# Recognizing a sheet and its edge: a minibinder against BamE

A methionine lies on an exposed strand of the outer membrane protein assembly factor BamE, here from a Betaproteobacteria bacterium. With nearby aromatic residues it forms a nonpolar surface, bordered by backbone groups that can pair with another strand. The binder facing this site is a 92-residue miniprotein. All structures and effects on binding described here are computed rather than measured.

Target sequence: MVLGLASCASFDGHTLVPGQSTQRDVEATMGQPADKRIGPQGETVYWYPQLPYGHASYAARIAPDGHLVAIEQRLTEANIAKVVKGVSASDVRDLLGPPYQPTVFSNLEREVWTYPMRVQGYMTPKWFVVHLSLDDHSVREAFLMDDPQYVPKGGGRRR

Starting binder: DDDDDELYIAILHNKKTGETIRATLFKEDDDKYRLEVEIEGEERSFRFESDNVDDDEDLEEVTREVLYAVAFRMYGWDDLDDDNVFFELLAN

In silico complex, binder last:
């Protein structure tokens, strides 16, 4: 049964123990990451975005010796507040992970990244949207908006 | 809401389909805005907020960008090229 669970890519990190579990354990439990990046102090960061429906982006931080340091949910109000004009696309990825459906709008000279998320105090889902300049890949605009694809149950209007 | 400031009327016109999105921009609070969007006789509200708006030009740009997201993702407008889409902002 352990081999079957290891081969089924599921997002279930509750059996992982920071300080004890290894990079191999993370891969066996959570599957292949969507992205691998270098973190501070030689850490490797495995990214597990749960987008668009899970409204979360998980970073598994792995120390240089291969042990799991932490698993962190990065799609947070505190982190999106750090995404201001001039921040690089690389820094946005290091902060929030890979976006949902990045799209290039050549006529706007923008690449647009979308992070569907829940925000405390709001009953409906939101999109955090980042517009990156195609010229230098820095943040031109960032804003939080109502998810335009959300259909409210029992009372909403729709086209 | 009843006491929100109405700021602008924005028009987004699809030259290919003839569809028009008309939106009224309201300021609800510092950094918080609401677009009342009307297309084909249907109305829907979209709230947005940004810490990155420094002046009226930034606000107009973000408003356009929110409308583009609505047009593309909700209404399926698949080509937001200047040759295919016309954007106009009207003082209220």
């Amino acid at each position: 049964m352990v081999l079957g669970l290891a081969s089924c890519a599921s997002f279930d990190g509750h059996t992982l123990v920071p300080g004890q579990s290894t990079q191999r354990d993370v891969e066996a439990t959570m599957g292949q990451p969507a992205d691998k990046r270098i973190g501070p102090q030689g850490e490797t960061v495995y990214w597990y975005p749960q987008l668009p429906y899970g409204h979360a982006s998980y970073a598994a931080r792995i120390a240089p010796d291969g042990h799991l340091v932490a698993i962190e949910q990065r799609l947070t109000e505190a982190n999106i507040a750090k995404v201001v004009k001039g921040v690089s696309a690389s820094d946005v990825r290091d902060l929030l992970g890979p976006p949902y459906q990045p799209t290039v709008f050549s006529n706007l000279e923008r690449e647009v990244w979308t992070y569907p998320m829940r925000v405390q105090g709001y009953m409906t889902p939101k999109w955090f949207v980042v517009h990156l300049s195609l010229d230098d890949h820095s943040v031109r605009e960032a804003f939080l908006m109502d998810d335009p694809q959300y259909v409210p149950k029992g009372g909403g209007r729709r086209r | 809401d009843d006491d929100d400031d109405e700021l602008y009327i924005a028009i987004l016109h699809n030259k290919k389909t003839g569809e028009t999105i008309r939106a009224t921009l309201f300021k609800e609070d510092d950094d918080k805005y609401r677009l009342e969007v009307e297309i084909e006789g249907e109305e829907r509200s979209f709230r947005f907020e940004s810490d990155n708006v420094d002046d009226d030009e930034d606000l107009e740009e973000v408003t356009r960008e929110v409308l583009y997201a609505v047009a593309f993702r909700m209404y399926g407008w698949d080509d937001l090229d200047d040759d295919n889409v016309f954007f106009e902002l009207l003082a209220n």

The binder's fourth strand pairs with the target backbone at L144 and D146, placing binder F48 against the methionine, M145. Its first helix covers target F105, H131 and F143, while acidic binder residues form salt bridges with target K85 and R110. Each candidate is made from the running best, initially the starting binder, and its edits carry forward only if it is predicted to bind more tightly.

## 1. I39->L and E40->L

Binder I39, in the third strand, and E40, in the following loop, make no lasting contact with the target. Changing both to leucine gives a predicted loss. Neither leucine engages the target, so the contacts do not explain the result.

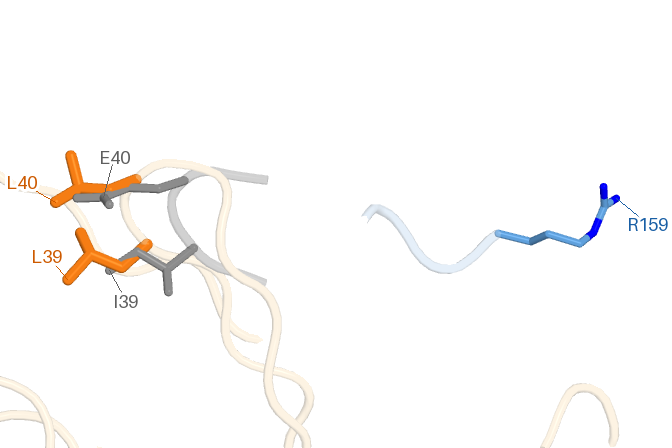
I39->L and E40->L with target R159, showing old side chains in gray, new ones in orange and the target in blue. Throughout, dashed lines are the polar contacts of just the one model drawn; the description keeps to bonds found in a majority of the models.

## 2. F48->A

Binder F48 projects from the fourth strand onto target M145. With alanine there, the candidate is predicted to bind far more weakly. No reliable bound arrangement emerges. Removing the ring probably takes away nonpolar packing that holds the paired strands together.

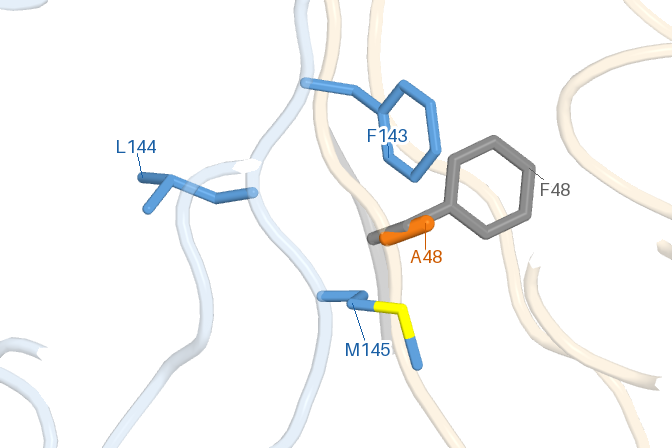
F48->A beside target F143, L144 and M145.

## 3. F48->P and E49->A

While binder F48 covers target M145, E49 hydrogen-bonds to target Y122 and meets L144 through both packing and backbone pairing. Replacing the two brings a large predicted loss, and the binder cannot be placed with confidence. Proline lacks a backbone NH and fits strands poorly, though losing the F48 ring may be explanation enough.

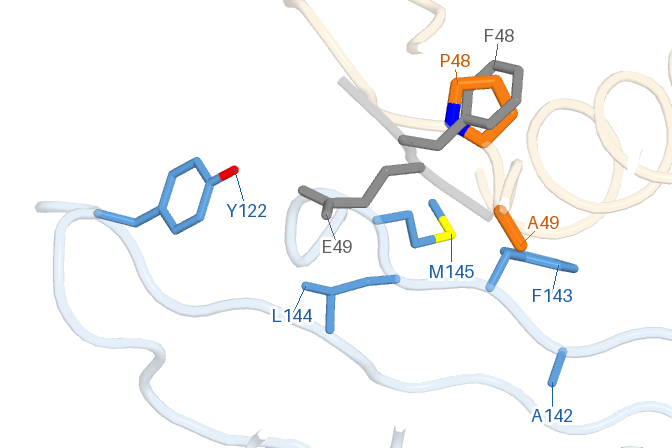
F48->P and E49->A laid onto the earlier design's pose, with target Y122, L144 and M145.

## 4. E49->D

This edit keeps the charge of binder E49 but shortens the side chain that reaches target Y122 and L144. The candidate is expected to be a weaker binder. D49 retains the backbone pairing with L144, but loses both the packing against it and the hydrogen bond to Y122. Reach appears to matter here.

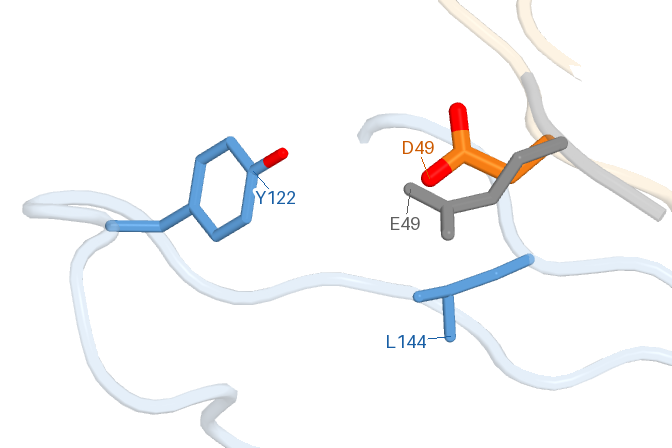
E49->D with target Y122 and L144.

## 5. F46->K and V70->A

Binder F46, in the fourth strand, rests on target P148, and V70, in the helix, only grazes target M145. Predicted binding is much weaker after these edits, with no well-defined complex. A charge against the nonpolar proline ring is plausibly costly, but alanine could also loosen the helix's packing, and the effects cannot be separated.

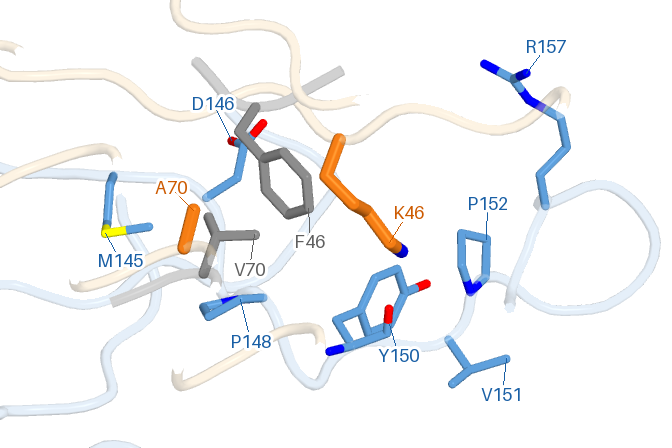
F46->K and V70->A superimposed on the earlier design's pose, with target M145, P148 and V151.

## 6. F48->L and E49->F

Leucine replaces the binder ring on target M145, and phenylalanine replaces the glutamate that meets target Y122 and L144. The result is a large predicted loss. The binder's position is uncertain, so no new contacts can be assigned. Leucine may fill the ring's space poorly, and phenylalanine cannot reproduce the glutamate's hydrogen bond; either could contribute.

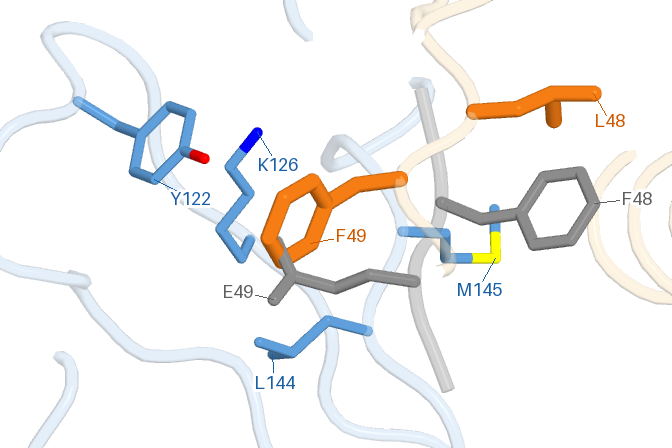
F48->L and E49->F with target Y122, K126, L144 and M145.

## 7. F72->H

Binder F72 lies in the helix, against target F105. The histidine candidate is predicted to bind more tightly and becomes the running best. H72 has no persistent target contact in this structure, leaving the gain unexplained. A smaller, more polar ring may simply suit the margin of the nonpolar surface.

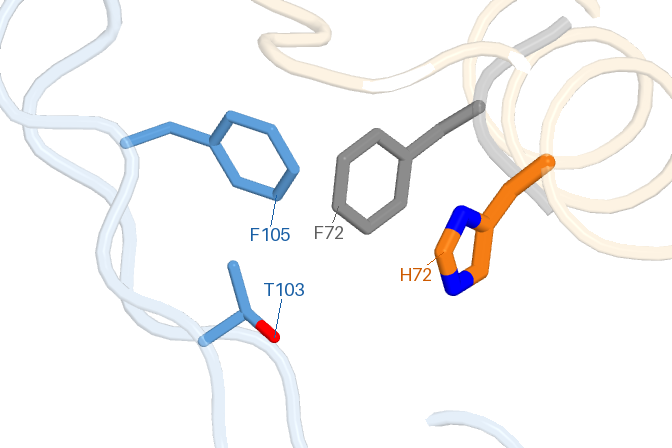
F72->H near target T103 and F105.

## 8. A69->L and M74->L

In the binder helix, A69 touches target M145 and M74 touches target P148. Leucine at both positions produces a large predicted gain, and both edits join H72 in the running best.

L69 reaches target F105, V112 and V129, while L74 stays on P148. Salt bridges also appear from binder E42 to target K153 and, as in the starting design, from binder E65 to target R110. Better filling of the nonpolar sheet face by L69 is an attractive explanation, although neither edit is tested alone.

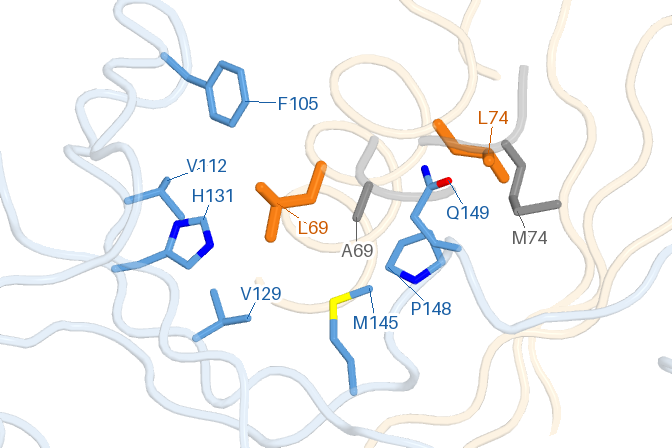
A69->L and M74->L with target F105, V112, V129, M145 and P148.

## 9. F46->Y

In the running best, binder F46 lies against target P148 and V151. Adding a hydroxyl weakens predicted binding. Y46 keeps only P148, and neighboring contacts disappear: binder E42's salt bridge with target K153, E43's backbone bond with target G154, and R44's packing on target V151. The polar tip seems to disturb the fit of this target loop along the strand.

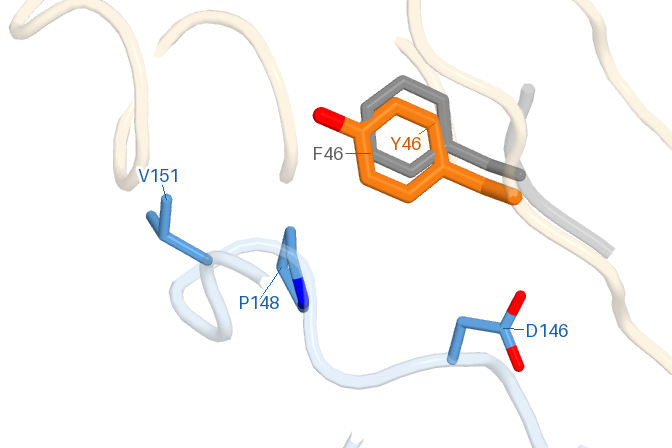
F46->Y with target D146, P148 and V151.

## 10. E43->M

Binder E43, early in the fourth strand, shares a backbone hydrogen bond with target G154. Methionine brings a predicted loss. It finds no stable partner, and binder E42 and R44 lose their respective holds on target K153 and V151. Because methionine has the same backbone groups, the effect is probably indirect, through local conformation or charge.

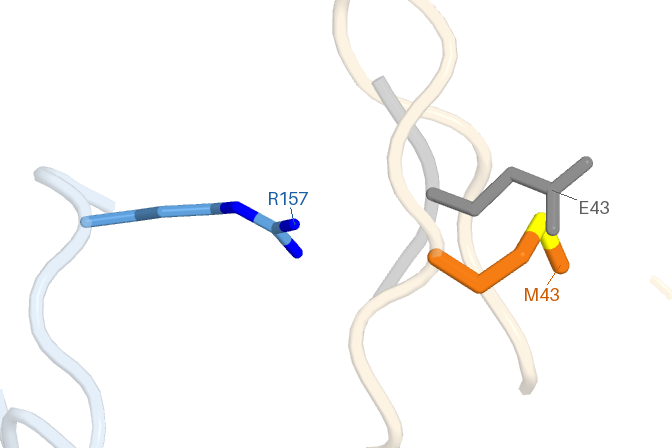
E43->M with target R157.

## 11. E42->R

Binder E42 lies against target K153 and forms a salt bridge with it. With the charge reversed, the candidate is expected to be a weaker binder. R42 makes no lasting contact, and binder R47 now sits near the similarly charged target R158. This basic stretch of the target appears to prefer an acidic partner.

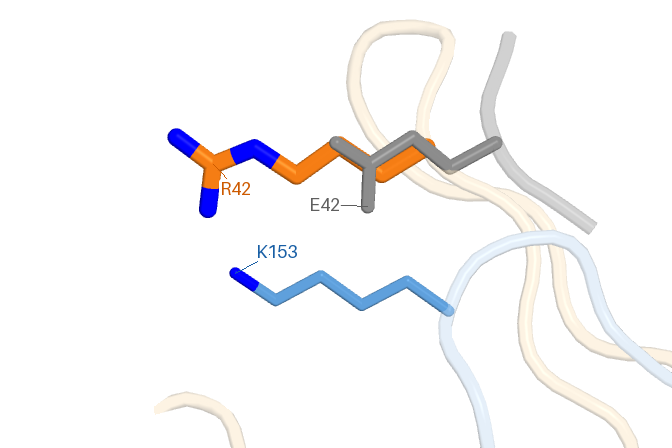
E42->R with target K153.

## 12. E36->S and E65->Y

Binder E36, in the third strand, has no regular target partner. E65, in the helix, forms a salt bridge with target R110 and touches H131, F143 and the like-charged E141. Predicted binding is essentially unchanged by the edits, so neither is kept.

Y65 spreads over target F105, L108, V112, V129, H131 and F143. That packing may be offset by the missing salt bridge and by losses elsewhere, including binder V66 on target F143 and binder Y68 on target F105.

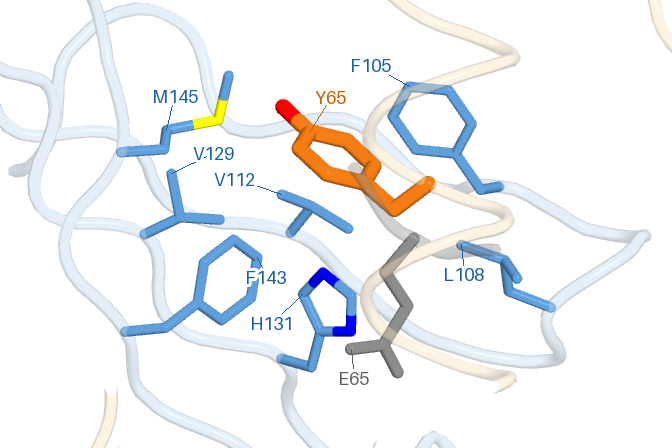
E65->Y with target F105, L108, V112, V129, H131 and F143.

## 13. E65->M and L89->I

Binder E65 again gives up its place between target R110 and E141, this time alongside an edit to binder L89, a fifth-strand residue with no steady contact. This candidate shows a predicted gain, and both edits carry forward.

M65 packs against target F105, L108, R110, V112, H131 and F143. A flexible, neutral chain plausibly fits this largely nonpolar patch while removing a repulsion with E141. A contribution from binder I89 cannot be excluded, although it does not engage the target.

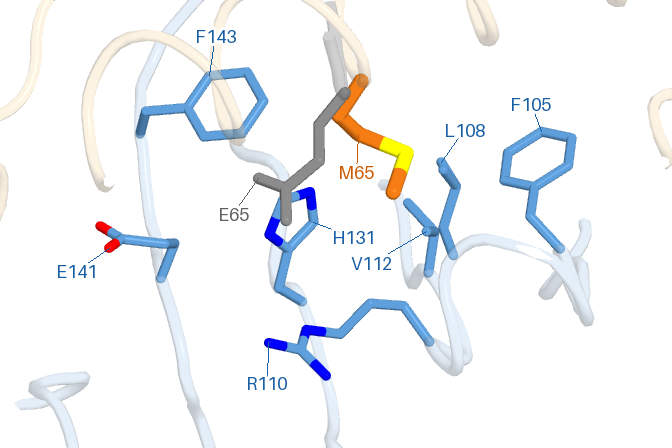
E65->M with target F105, L108, R110, V112, H131, E141 and F143.

## 14. V53->A

Binder V53, in the loop between the fourth strand and the helix, only brushes target E141. The alanine candidate is predicted to bind more weakly. A53 has no steady contact, binder S50 loses its backbone partner, target A142, and its packing on F143, and binder E49 no longer packs against target L144. Valine may brace the loop that positions these residues.

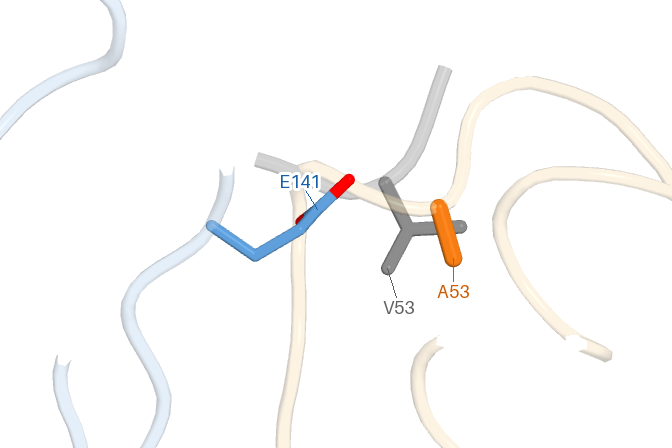
V53->A near target E141.

## 15. M65->Y

Binder M65 occupies the patch that includes target F105, V112 and F143. Tyrosine causes a large predicted loss. Y65 hydrogen-bonds to target R110 and touches L108 and H131, but leaves F105, V112 and F143.

Tyrosine does reach those residues in candidate 12, which differs at binder positions 36 and 89 and is compared against glutamate. The ring can evidently fit, but may settle less dependably than flexible methionine.

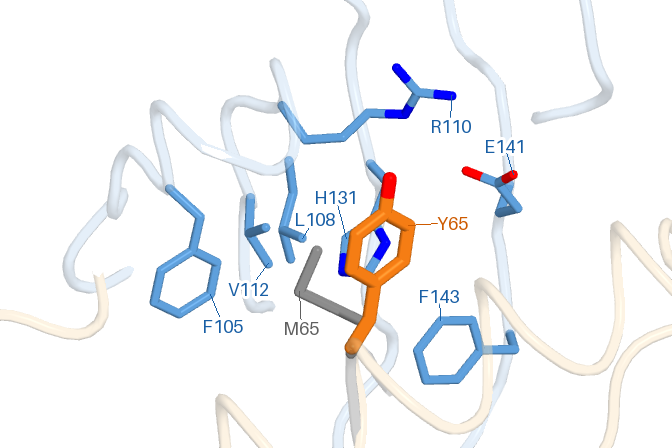
M65->Y with target F105, L108, R110, V112, H131 and F143.

## 16. E43->P and R73->E

Binder E43 pairs with the backbone of target G154. R73, in the helix, hydrogen-bonds to target Q101 and T103 and lies against W127. Together the edits give a predicted loss.

P43 makes no lasting contact. E73 keeps target W127, touches P148 and bonds through its backbone to Q149, but the bonds to Q101 and T103 are gone. Proline's missing NH and the loss of arginine's long, hydrogen-donating side chain are both plausible causes.

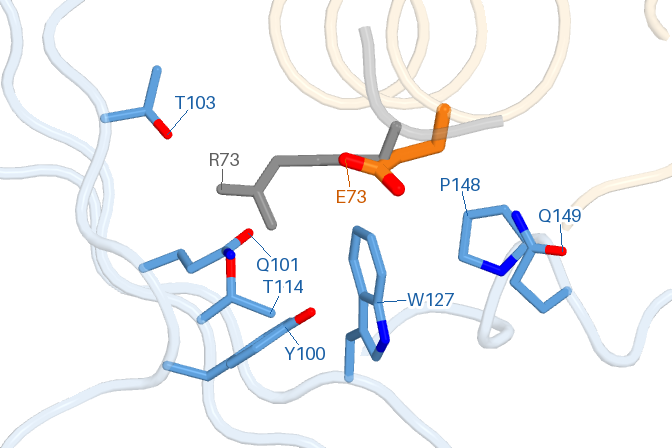
R73->E with target Q101, T103, W127, P148 and Q149.

## 17. F46->L

Leucine replaces the binder ring that covers target P148 and V151. The candidate is predicted to bind about as tightly as the running best, which stays in place. L46 preserves both contacts, with small rearrangements elsewhere. Set beside the lysine and tyrosine candidates, this suggests that nonpolar character matters more here than aromaticity.

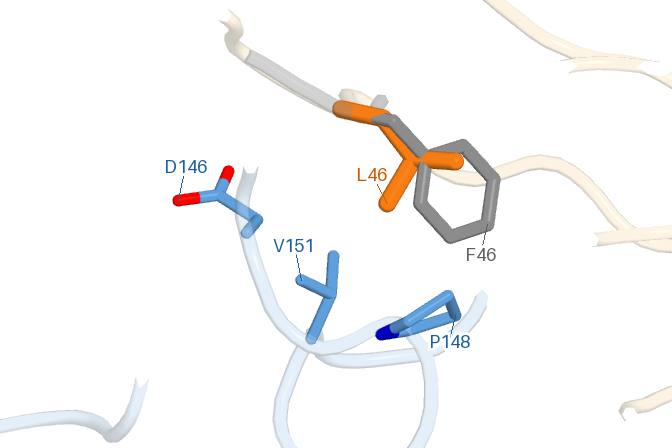
F46->L with target D146, P148 and V151.

## The final design

The overall best is candidate 13, which carries E65->M, A69->L, F72->H, M74->L and L89->I. It is predicted to bind far more tightly than the starting binder. Its interface is modelled with confidence, and here binder H72 does rest against target F105.

Final binder: DDDDDELYIAILHNKKTGETIRATLFKEDDDKYRLEVEIEGEERSFRFESDNVDDDEDLEEVTRMVLYLVAHRLYGWDDLDDDNVFFEILAN

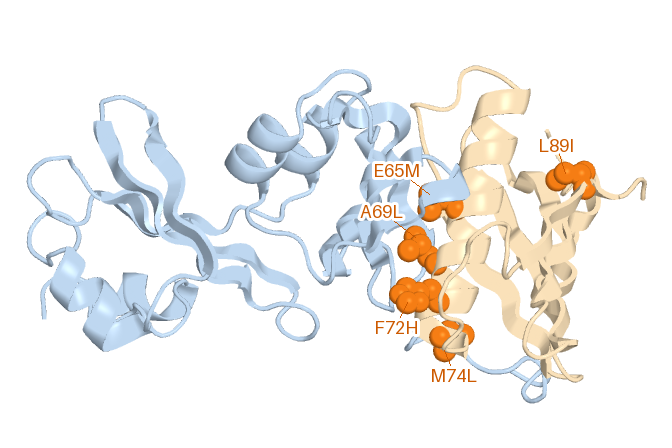
The whole final complex, with the target pale blue, the binder pale orange and side chains that differ from the start as orange spheres.

## What this target wants

The predictions favor a binder strand paired with target L144 and D146 and supported by well-matched side chains. These are phenylalanine at binder position 48 over target M145, a glutamate at 49 long enough to reach target Y122, and phenylalanine or leucine at 46 against target P148 and V151. Glutamates at binder positions 42 and 43 suit the basic loop around target K153, and valine at 53 appears to support the strand's other end.

Along the binder helix, they favor methionine at 65 and leucine at 69 over the patch around target F105 and V112, with leucine at 74 on target P148, although all of these arrive in paired edits. Histidine is preferred to phenylalanine at 72, and arginine at 73 supplies hydrogen bonds at the rim.

The predictions argue against removing the binder's ring at 48, shortening 49 or 53, adding polarity at 46, reversing the charge at 42, replacing glutamate at 43 or exchanging methionine for tyrosine at 65. Candidates with proline in the pairing strand also fare poorly.